# Reshaping a nanobody against a DUF7352 domain-containing protein

The target is a DUF7352 domain-containing protein, represented by a 98-residue chain that may be just one of its domains.

Target sequence: MSKILKHYIMPSADVQHIEVPIGSQLISVIEQRDCIVVYALVDDPDREKEKVPVMCVGTGWDIKVPDDHYILRLIGTVKVGELVWHVLELQDINELPF

Starting nanobody, a VHH of 125 residues: QVQLVESGGGSVQAGGSLRLSCAASGYTSSIYAMGWFRQAPGKEREGVAALLNNGRVIYYADSVKGRFTVSLDNAKNTVYLQMNSLKPEDTALYYCAALALVDLGLGLVKKELYWGQGTQVTVSA

In silico complex, binder last:
């Protein structure tokens, strides 16, 4: 049965990874107590975990995506204090079926 | 739903050239990668070339490097495979494939791989 679980992330110019059971989806981002929280919909919490690459970047930053990654989609945008953060899900190009 | 239609296949003598086209229609804004596969009789399907929807090439098979060029016309949602210096071993059914991020609503997505019907390329000695 599905659950929604939370994961903390931090602003960074580097790729970060969120560990979730295979097949889980990142669905939203909010601010909680000055933290950036990403929520995942998890269909099977007992399934083997995978690492989902993300970036959490500020408005106006130069975004330097590694050559082996591609920006797949925006998960969400959140304001923490006076700063606005954007959480992007990435695709590892080496995991594409091509 | 995404539909892929290949064209440009045919017969050519060794050393010749062909240009394959693959036009995508339907929910094409969801496509983030496209590419070409081929399958010769009695062999497993193999990847030939692929690119991202921003035009960046991410793959060429070693057997086609320097001879084949994959490219994208984003305005027409069409991917091309320019095949130069063709060899008999390039004879195969060539398939277009597209990888799409399908919006299921409520923040949910699904990665879907779509295939065309294939276009035959025959290279005679």
């Amino acid at each position: 049965m599905s659950k929604i679980l939370k994961h903390y992330i931090m602003p960074s110019a580097d790729v970060q990874h969120i560990e979730v059971p295979i097949g889980s989806q990142l669905i939203s981002v909010i601010e909680q107590r000055d933290c950036i929280v990403v929520y995942a919909l998890v269909d099977d919490p007992d399934r083997e975990k995978e690492k989902v690459p993300v970036m959490c970047v500020g408005t106006g930053w130069d975004i330097k995506v590694p050559d082996d990654h591609y920006i797949l989609r925006l998960i969400g945008t959140v304001k923490v204090g006076e700063l606005v953060w954007h959480v992007l899900e990435l695709q590892d190009i080496n995991e594409l079926p091509f | 739903q995404v539909q892929l239609v290949e064209s440009g296949g045919g017969s050519v003598q060794a050393g010749g050239s062909l240009r394959l086209s693959c036009a995508a229609s339907g929910y094409t804004s969801s496509i983030y990668a496209m590419g070409w596969f081929r399958q010769a009789p009695g062999k497993e399907r193999e990847g030939v070339a692929a690119l991202l929807n921003n035009g960046r090439v991410i793959y060429y098979a070693d057997s086609v490097k320097g001879r084949f060029t994959v490219s994208l016309d984003n305005a027409k949602n069409t991917v091309y495979l320019q095949m130069n210096s063709l060899k008999p071993e390039d004879t195969a059914l060539y398939y277009c494939a597209a990888l799409a991020l399908v919006d299921l609503g409520l923040g949910l997505v699904k990665k879907e791989l779509y295939w065309g019907q294939g276009t035959q390329v025959t290279v005679s000695a």

The site spans the target's strand residues Q25, L26, I27, L41, Y70, L72, R73 and Q91, loop residues D67 and D68, helical I93, and the tail L96, P97 and F98. Initially, the nanobody's CDR1 lies against Y70 and L72, CDR2 reaches D67, Y70, I93 and F98, and CDR3 touches Q25, L41, L72, R73, Q91 and P97.

All structures and changes in binding here are computed, and none is measured. Both chains are numbered sequentially, without an antibody numbering scheme. Every change is in the nanobody, and each variant is built on and compared with the baseline, the best design up to that point.

## 1. L99P and L101F

For the L99P and L101F variant, predicted affinity declines sharply. In CDR3, P99 keeps the leucine's contact with target P97 and adds F98, while F101 still lies against target L72 and R73. Nanobody V109 adds packing against target Q25, and nanobody K111 trades its hydrogen bond to target Q91 for a salt bridge with E89.

These contacts hardly explain the loss. Proline may constrain the loop, or phenylalanine may fit poorly, but the two effects cannot be separated.

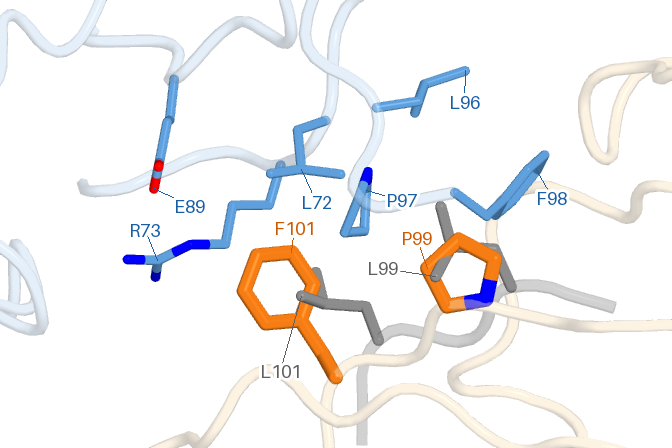
L99P and L101F near target L72, R73, P97 and F98, with old side chains in gray, new ones in orange and target residues in blue. The close-ups each come from a single predicted structure, whose polar contacts are dashed; only those that persist from model to model count as bonds in the text.

## 2. L101G

With L101G, predicted binding comes out much weaker than for the baseline. The leucine rests against target L72 and R73, whereas the glycine cannot be placed with confidence. Removing the side chain probably costs nonpolar packing and loosens CDR3, though the uncertain structure limits that reading.

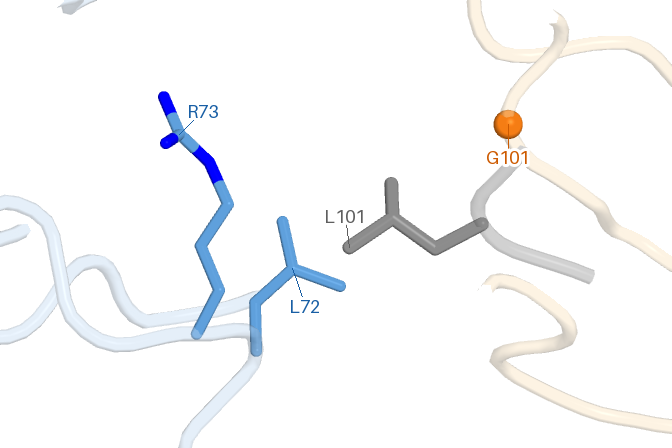
L101G beside target L72 and R73.

## 3. Y59R

I'd call Y59R a winner for predicted binding. The CDR2 tyrosine packs against target F98, and arginine keeps that contact while adding a hydrogen bond to the F98 backbone. Nanobody A97 and L99 also come to rest on F98.

Arginine offers a long nonpolar stem tipped with hydrogen-bond donors, which plausibly lets it hold both the ring and the backbone of this last residue in the chain. Y59R joins the baseline.

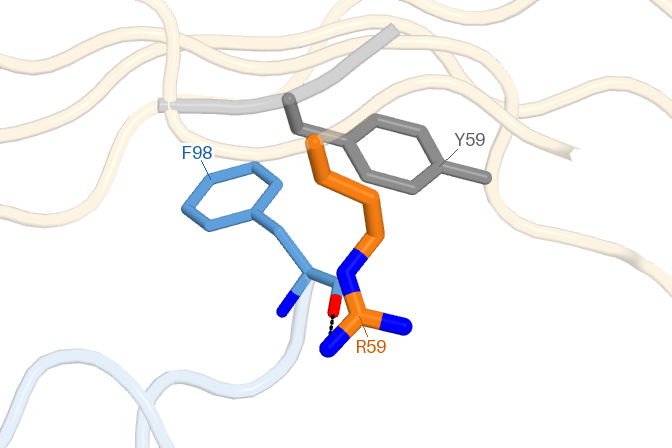
Y59R beside target F98.

## 4. N54D and L101F

Here is the call for N54D with L101F: predicted binding is down. In CDR2, N54 only grazes target Y70, while D54 packs against it. L101 touches target R73 in this baseline, and F101 reaches L72 as well. Nanobody I58 gains target L96, but nanobody R56 stops packing against target D67.

More contact evidently need not help. The new negative charge may be unwelcome on a face carrying target D67 and D68. L101F is also suspect, having appeared in two weaker variants, but never alone.

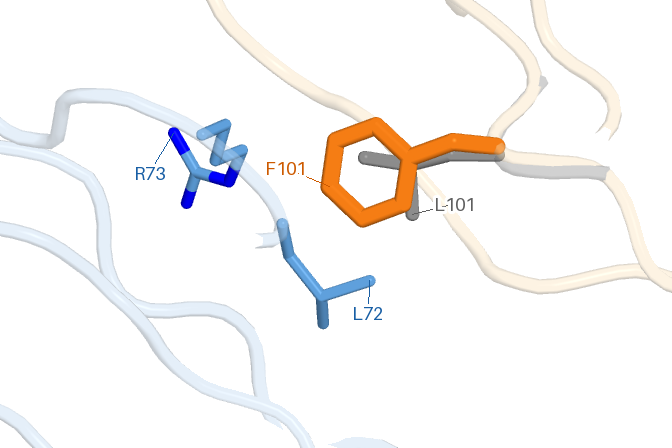
L101F beside target L72 and R73.

## 5. I58Y

With I58Y, the modelled complex seems just as tightly bound. The CDR2 isoleucine touches target I93, and tyrosine extends to L96 and F98 too, while nanobody L113 picks up F98. There appears to be room for a ring here, but no reward for it, so I58 stays.

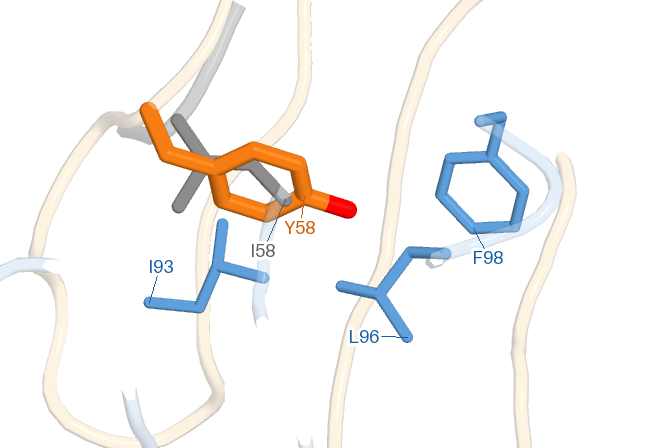
I58Y among target I93, L96 and F98.

## 6. Y32V

For the Y32V variant, predicted affinity holds steady. The CDR1 tyrosine lies against target Y70 and L72, which the shorter valine scarcely reaches. Losing that packing at no apparent cost suggests that tyrosine brings an offsetting penalty, perhaps from placing its hydroxyl near nonpolar surface. The baseline is unchanged.

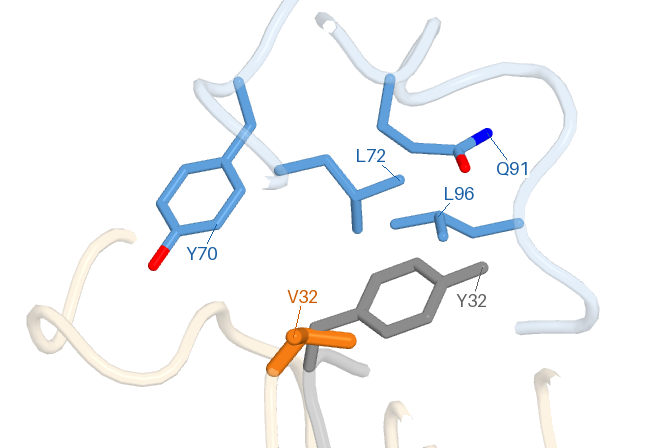
Y32V near target Y70, L72, Q91 and L96.

## 7. L113F

With L113F, predicted binding comes out about equal to the baseline. This CDR3 leucine contacts target P97, and phenylalanine covers both P97 and F98. Either hydrophobic side chain seems adequate beside the tail, and the leucine remains.

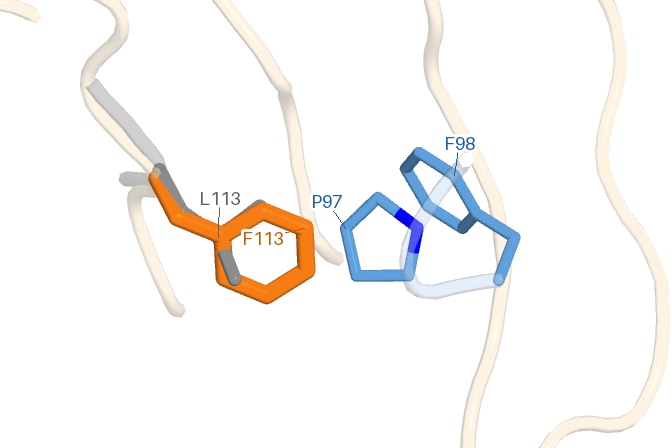
L113F beside target P97 and F98.

## 8. G35W

I'd call G35W neutral for predicted binding. Glycine at this CDR1 position hardly meets target F98, whereas tryptophan packs against L96, P97 and F98 and hydrogen-bonds to the P97 backbone.

In exchange, nanobody A33 loses target F98, R56 loses its packing on target D67, and R59 loses its hydrogen bond to the target F98 backbone. The large ring seems to replace existing interactions with others of similar worth, and it is not kept.

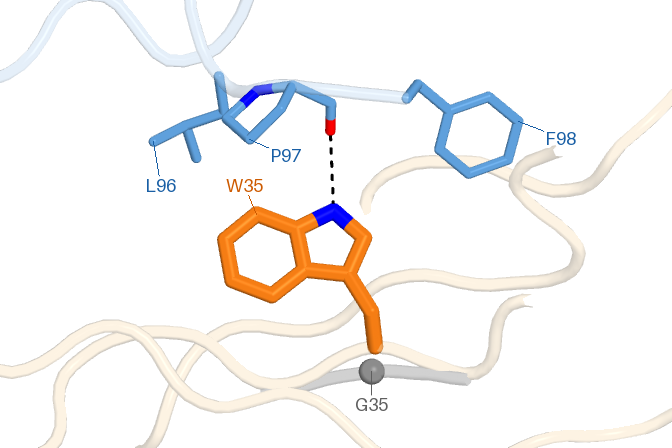
G35W beside target L96, P97 and F98.

## 9. Y32F

Here is the call for Y32F: predicted binding is up. Phenylalanine preserves the tyrosine's packing against target Y70 and L72 and adds L96.

The only chemical difference is the missing hydroxyl, so I infer that this patch prefers a wholly nonpolar ring. That also fits valine, which sheds the hydroxyl but gives up the reach. Y32F is carried forward alongside Y59R.

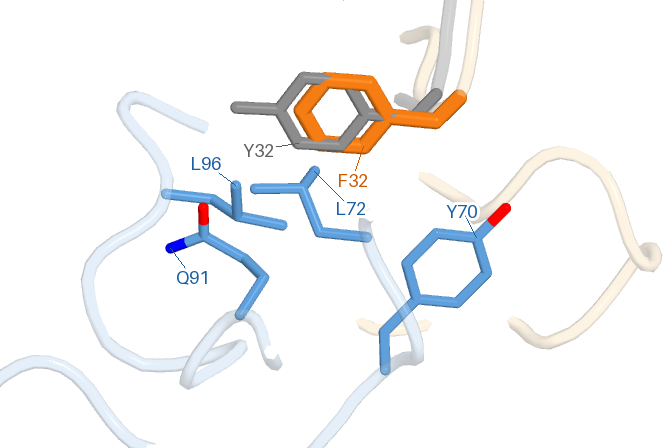
Y32F among target Y70, L72, Q91 and L96.

## 10. I58N and L108I

With I58N and L108I, the modelled complex seems much more loosely bound. Where I58 packs against target I93, asparagine only brushes I93, L96 and F98. In CDR3, L108 rests on target Q25, but isoleucine contacts L41 instead, and neighboring G107 loses its backbone hydrogen bond to target R73.

A small polar group probably serves the hydrophobic patch poorly, and isoleucine's branch near the backbone may disturb the loop. Either change could account for the drop.

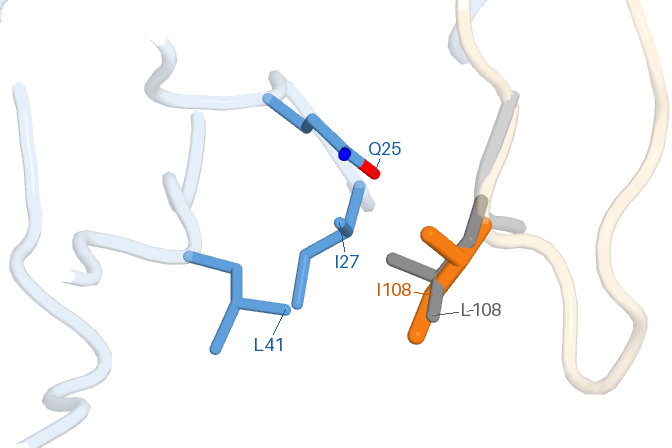
L108I near target Q25, I27 and L41.

## 11. A33V and R56K

For the A33V and R56K variant, predicted affinity improves. In CDR1, alanine touches target F98, and the larger valine adds L96. In CDR2, lysine keeps the arginine's hydrogen bond to the target D67 backbone but loses its packing there. Nanobody L113 also gains contact with target F98.

Better filling around the tail is an appealing explanation, but neither change is tested alone. Both enter the baseline.

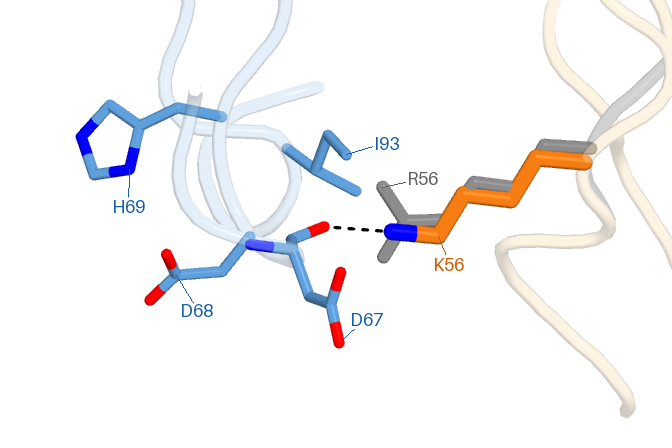
R56K near target D67, D68, H69 and I93.

## 12. A100G

With A100G, predicted binding comes out level with the baseline. Neither alanine nor glycine at this CDR3 position makes a lasting contact with the target, so the methyl group seems dispensable for binding. With nothing gained, A100 stays.

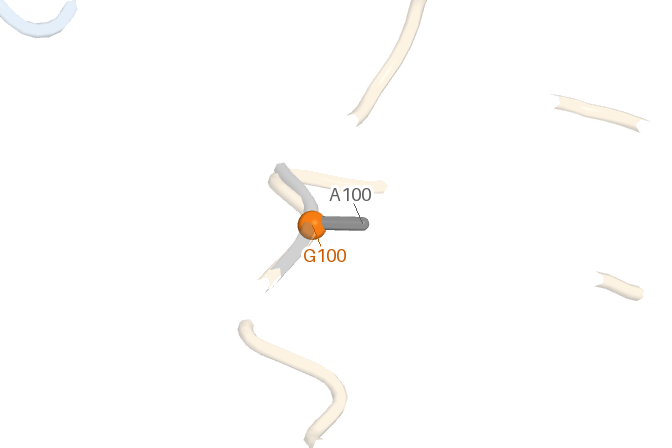
A100G, with no target residue close enough to be drawn.

## 13. A98E

I'd call A98E neutral for predicted binding. The nanobody's A98, in CDR3, only skims the target's F98, and glutamate does the same. Nanobody L99 loses contact with target P97 without evident cost. The charge is probably tolerated because it sits at the margin of the interface, and the change is not adopted.

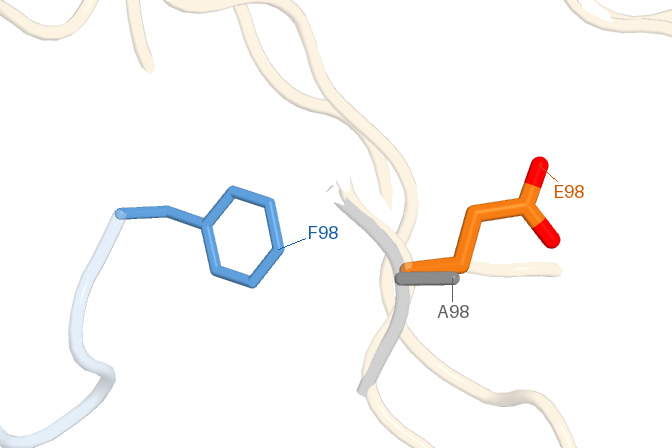
Nanobody A98E near target F98.

## 14. I58Q and L108I

Here is the call for I58Q with L108I: predicted binding is down, and by a lot. Glutamine replaces the isoleucine's packing on target I93 with a hydrogen bond to that residue's backbone and packing on L96. I108 again shifts from target Q25 to L41, and nanobody G107 again loses its backbone hydrogen bond to target R73.

The repetition makes L108I a likely cause of the CDR3 disturbance. Both variants also put a polar amide at nanobody position 58, however, so the loss in predicted binding cannot be assigned to L108I alone.

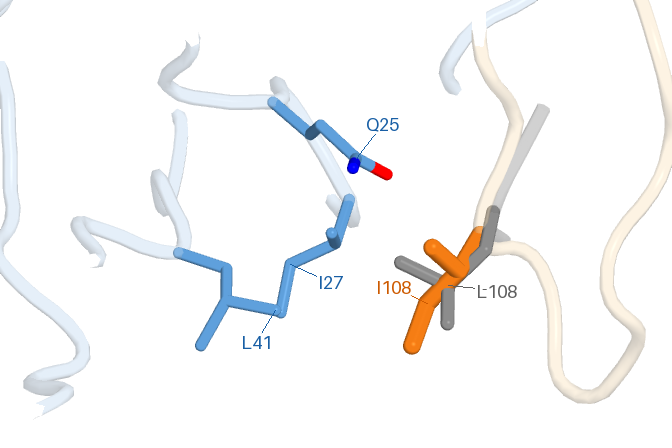
L108I near target Q25, I27 and L41.

## 15. K111L and L113Q

With K111L and L113Q, the modelled complex seems far more loosely bound. K111 hydrogen-bonds to target Q91, while leucine has no side-chain donor and makes only glancing contact with L72 and Q91. L113 packs against target F98, while glutamine hardly engages P97 or F98. Nanobody V33 also loses target L96, and L99 loses target P97.

Both CDR3 changes look chemically mismatched, putting a nonpolar group by a polar partner and a polar group by nonpolar rings. Their separate costs are unknown.

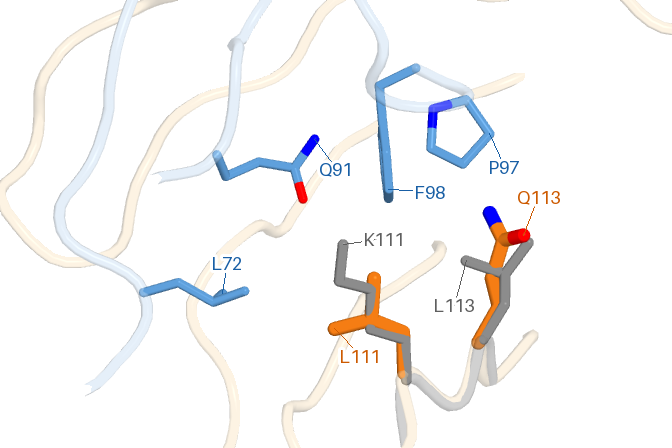
K111L and L113Q near target L72, Q91, P97 and F98.

## 16. G107N

For the G107N variant, predicted affinity is essentially unchanged. Asparagine retains the glycine's backbone hydrogen bond to target R73, adds another bond to R73, and bonds to the backbones of target I27 and I75. Polar groups must give up water to make such bonds, which may cancel the benefit. G107 remains.

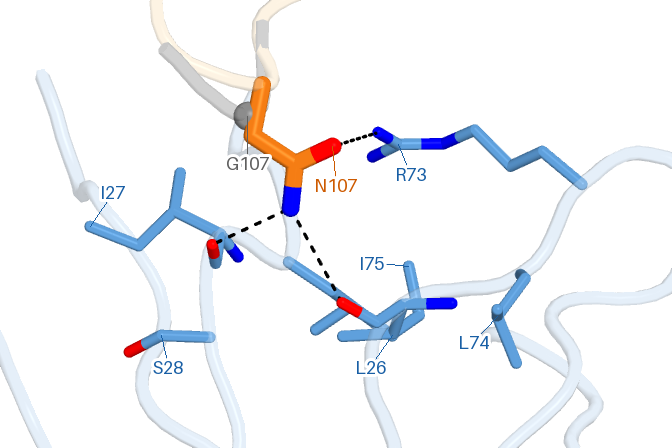
G107N near target I27, R73 and I75.

## 17. F32R

With F32R, predicted binding comes out weaker than for the baseline. Phenylalanine packs against target Y70, L72 and L96. Arginine keeps only the Y70 packing and hydrogen-bonds to the L72 backbone. Nanobody V33 gains target Y70, but N53 loses its hydrogen bond to that residue, and L99 loses target P97.

A charged tip seems a poor substitute for the ring, consistent with the nonpolar preference suggested by the earlier changes here. F32 stays.

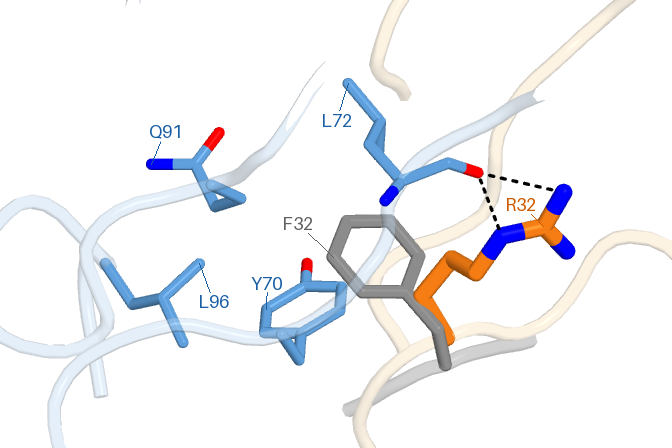
F32R among target Y70, L72, Q91 and L96.

## 18. N53R

I'd call N53R neutral for predicted binding. The CDR2 asparagine hydrogen-bonds to target Y70, whereas arginine makes only slight contact. That bond appears to contribute little, so its loss probably does not explain the F32R result. The baseline keeps N53.

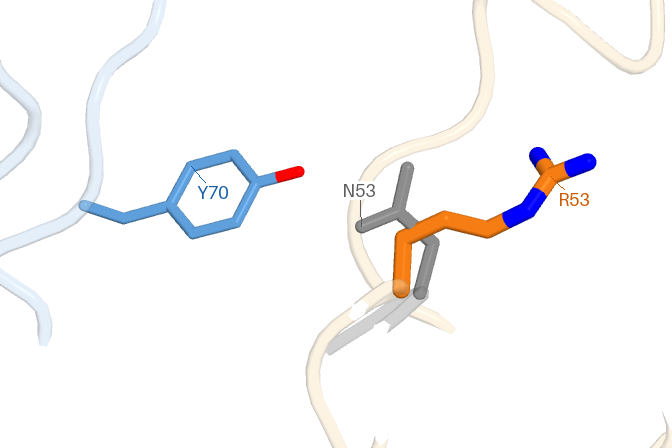
N53R beside target Y70.

## The best design

The best design combines Y32F, A33V, R56K and Y59R. It is predicted to bind far better than the starting nanobody, and its interface is modelled with confidence.

Final sequence: QVQLVESGGGSVQAGGSLRLSCAASGYTSSIFVMGWFRQAPGKEREGVAALLNNGKVIRYADSVKGRFTVSLDNAKNTVYLQMNSLKPEDTALYYCAALALVDLGLGLVKKELYWGQGTQVTVSA

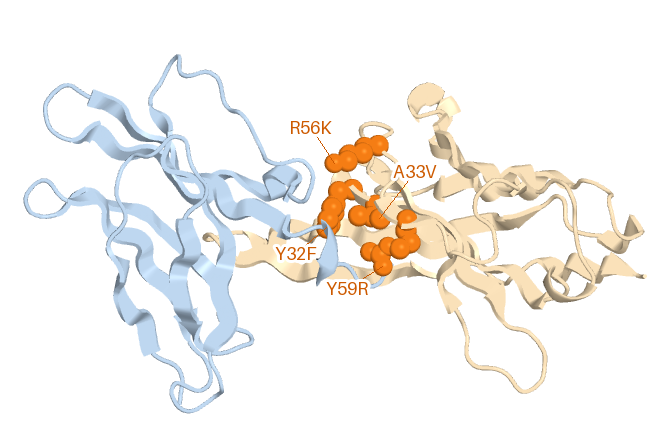
The whole final complex, with the target in pale blue, the nanobody in pale orange and the side chains that differ from the start as orange spheres.

## What this target wants from a binder

The predictions favor a snug, mostly nonpolar surround for the target's tail. Nanobody V33, A50, A97, L99, L113 and framework F37 all meet target F98, and arginine at nanobody position 59 adds a hydrogen bond to its backbone. On the adjoining patch of target Y70, L72 and L96, they favor phenylalanine at nanobody position 32 over tyrosine, valine or arginine.

Along the target's strands, they favor keeping nanobody L101 against L72 and R73, and preserving the CDR3 stretch in which L108 packs on Q25 while the G107 and V109 backbones bond to R73 and Q25. Paired changes also support, less directly, a hydrophobic residue at nanobody position 58 for target I93, another at 113 for the tail, K111 for target Q91, and K56 for the target D67 backbone.

The predictions argue against glycine at nanobody position 101 and arginine at 32. They also count against L99P, L101F, N54D, L108I, K111L and amides at 58 or 113, though only in the combinations tried. Larger rings at nanobody positions 35, 58 and 113 and extra hydrogen bonds at 107 bring no predicted gain. The models favor side chains that suit the local chemistry and leave the neighboring interactions in place.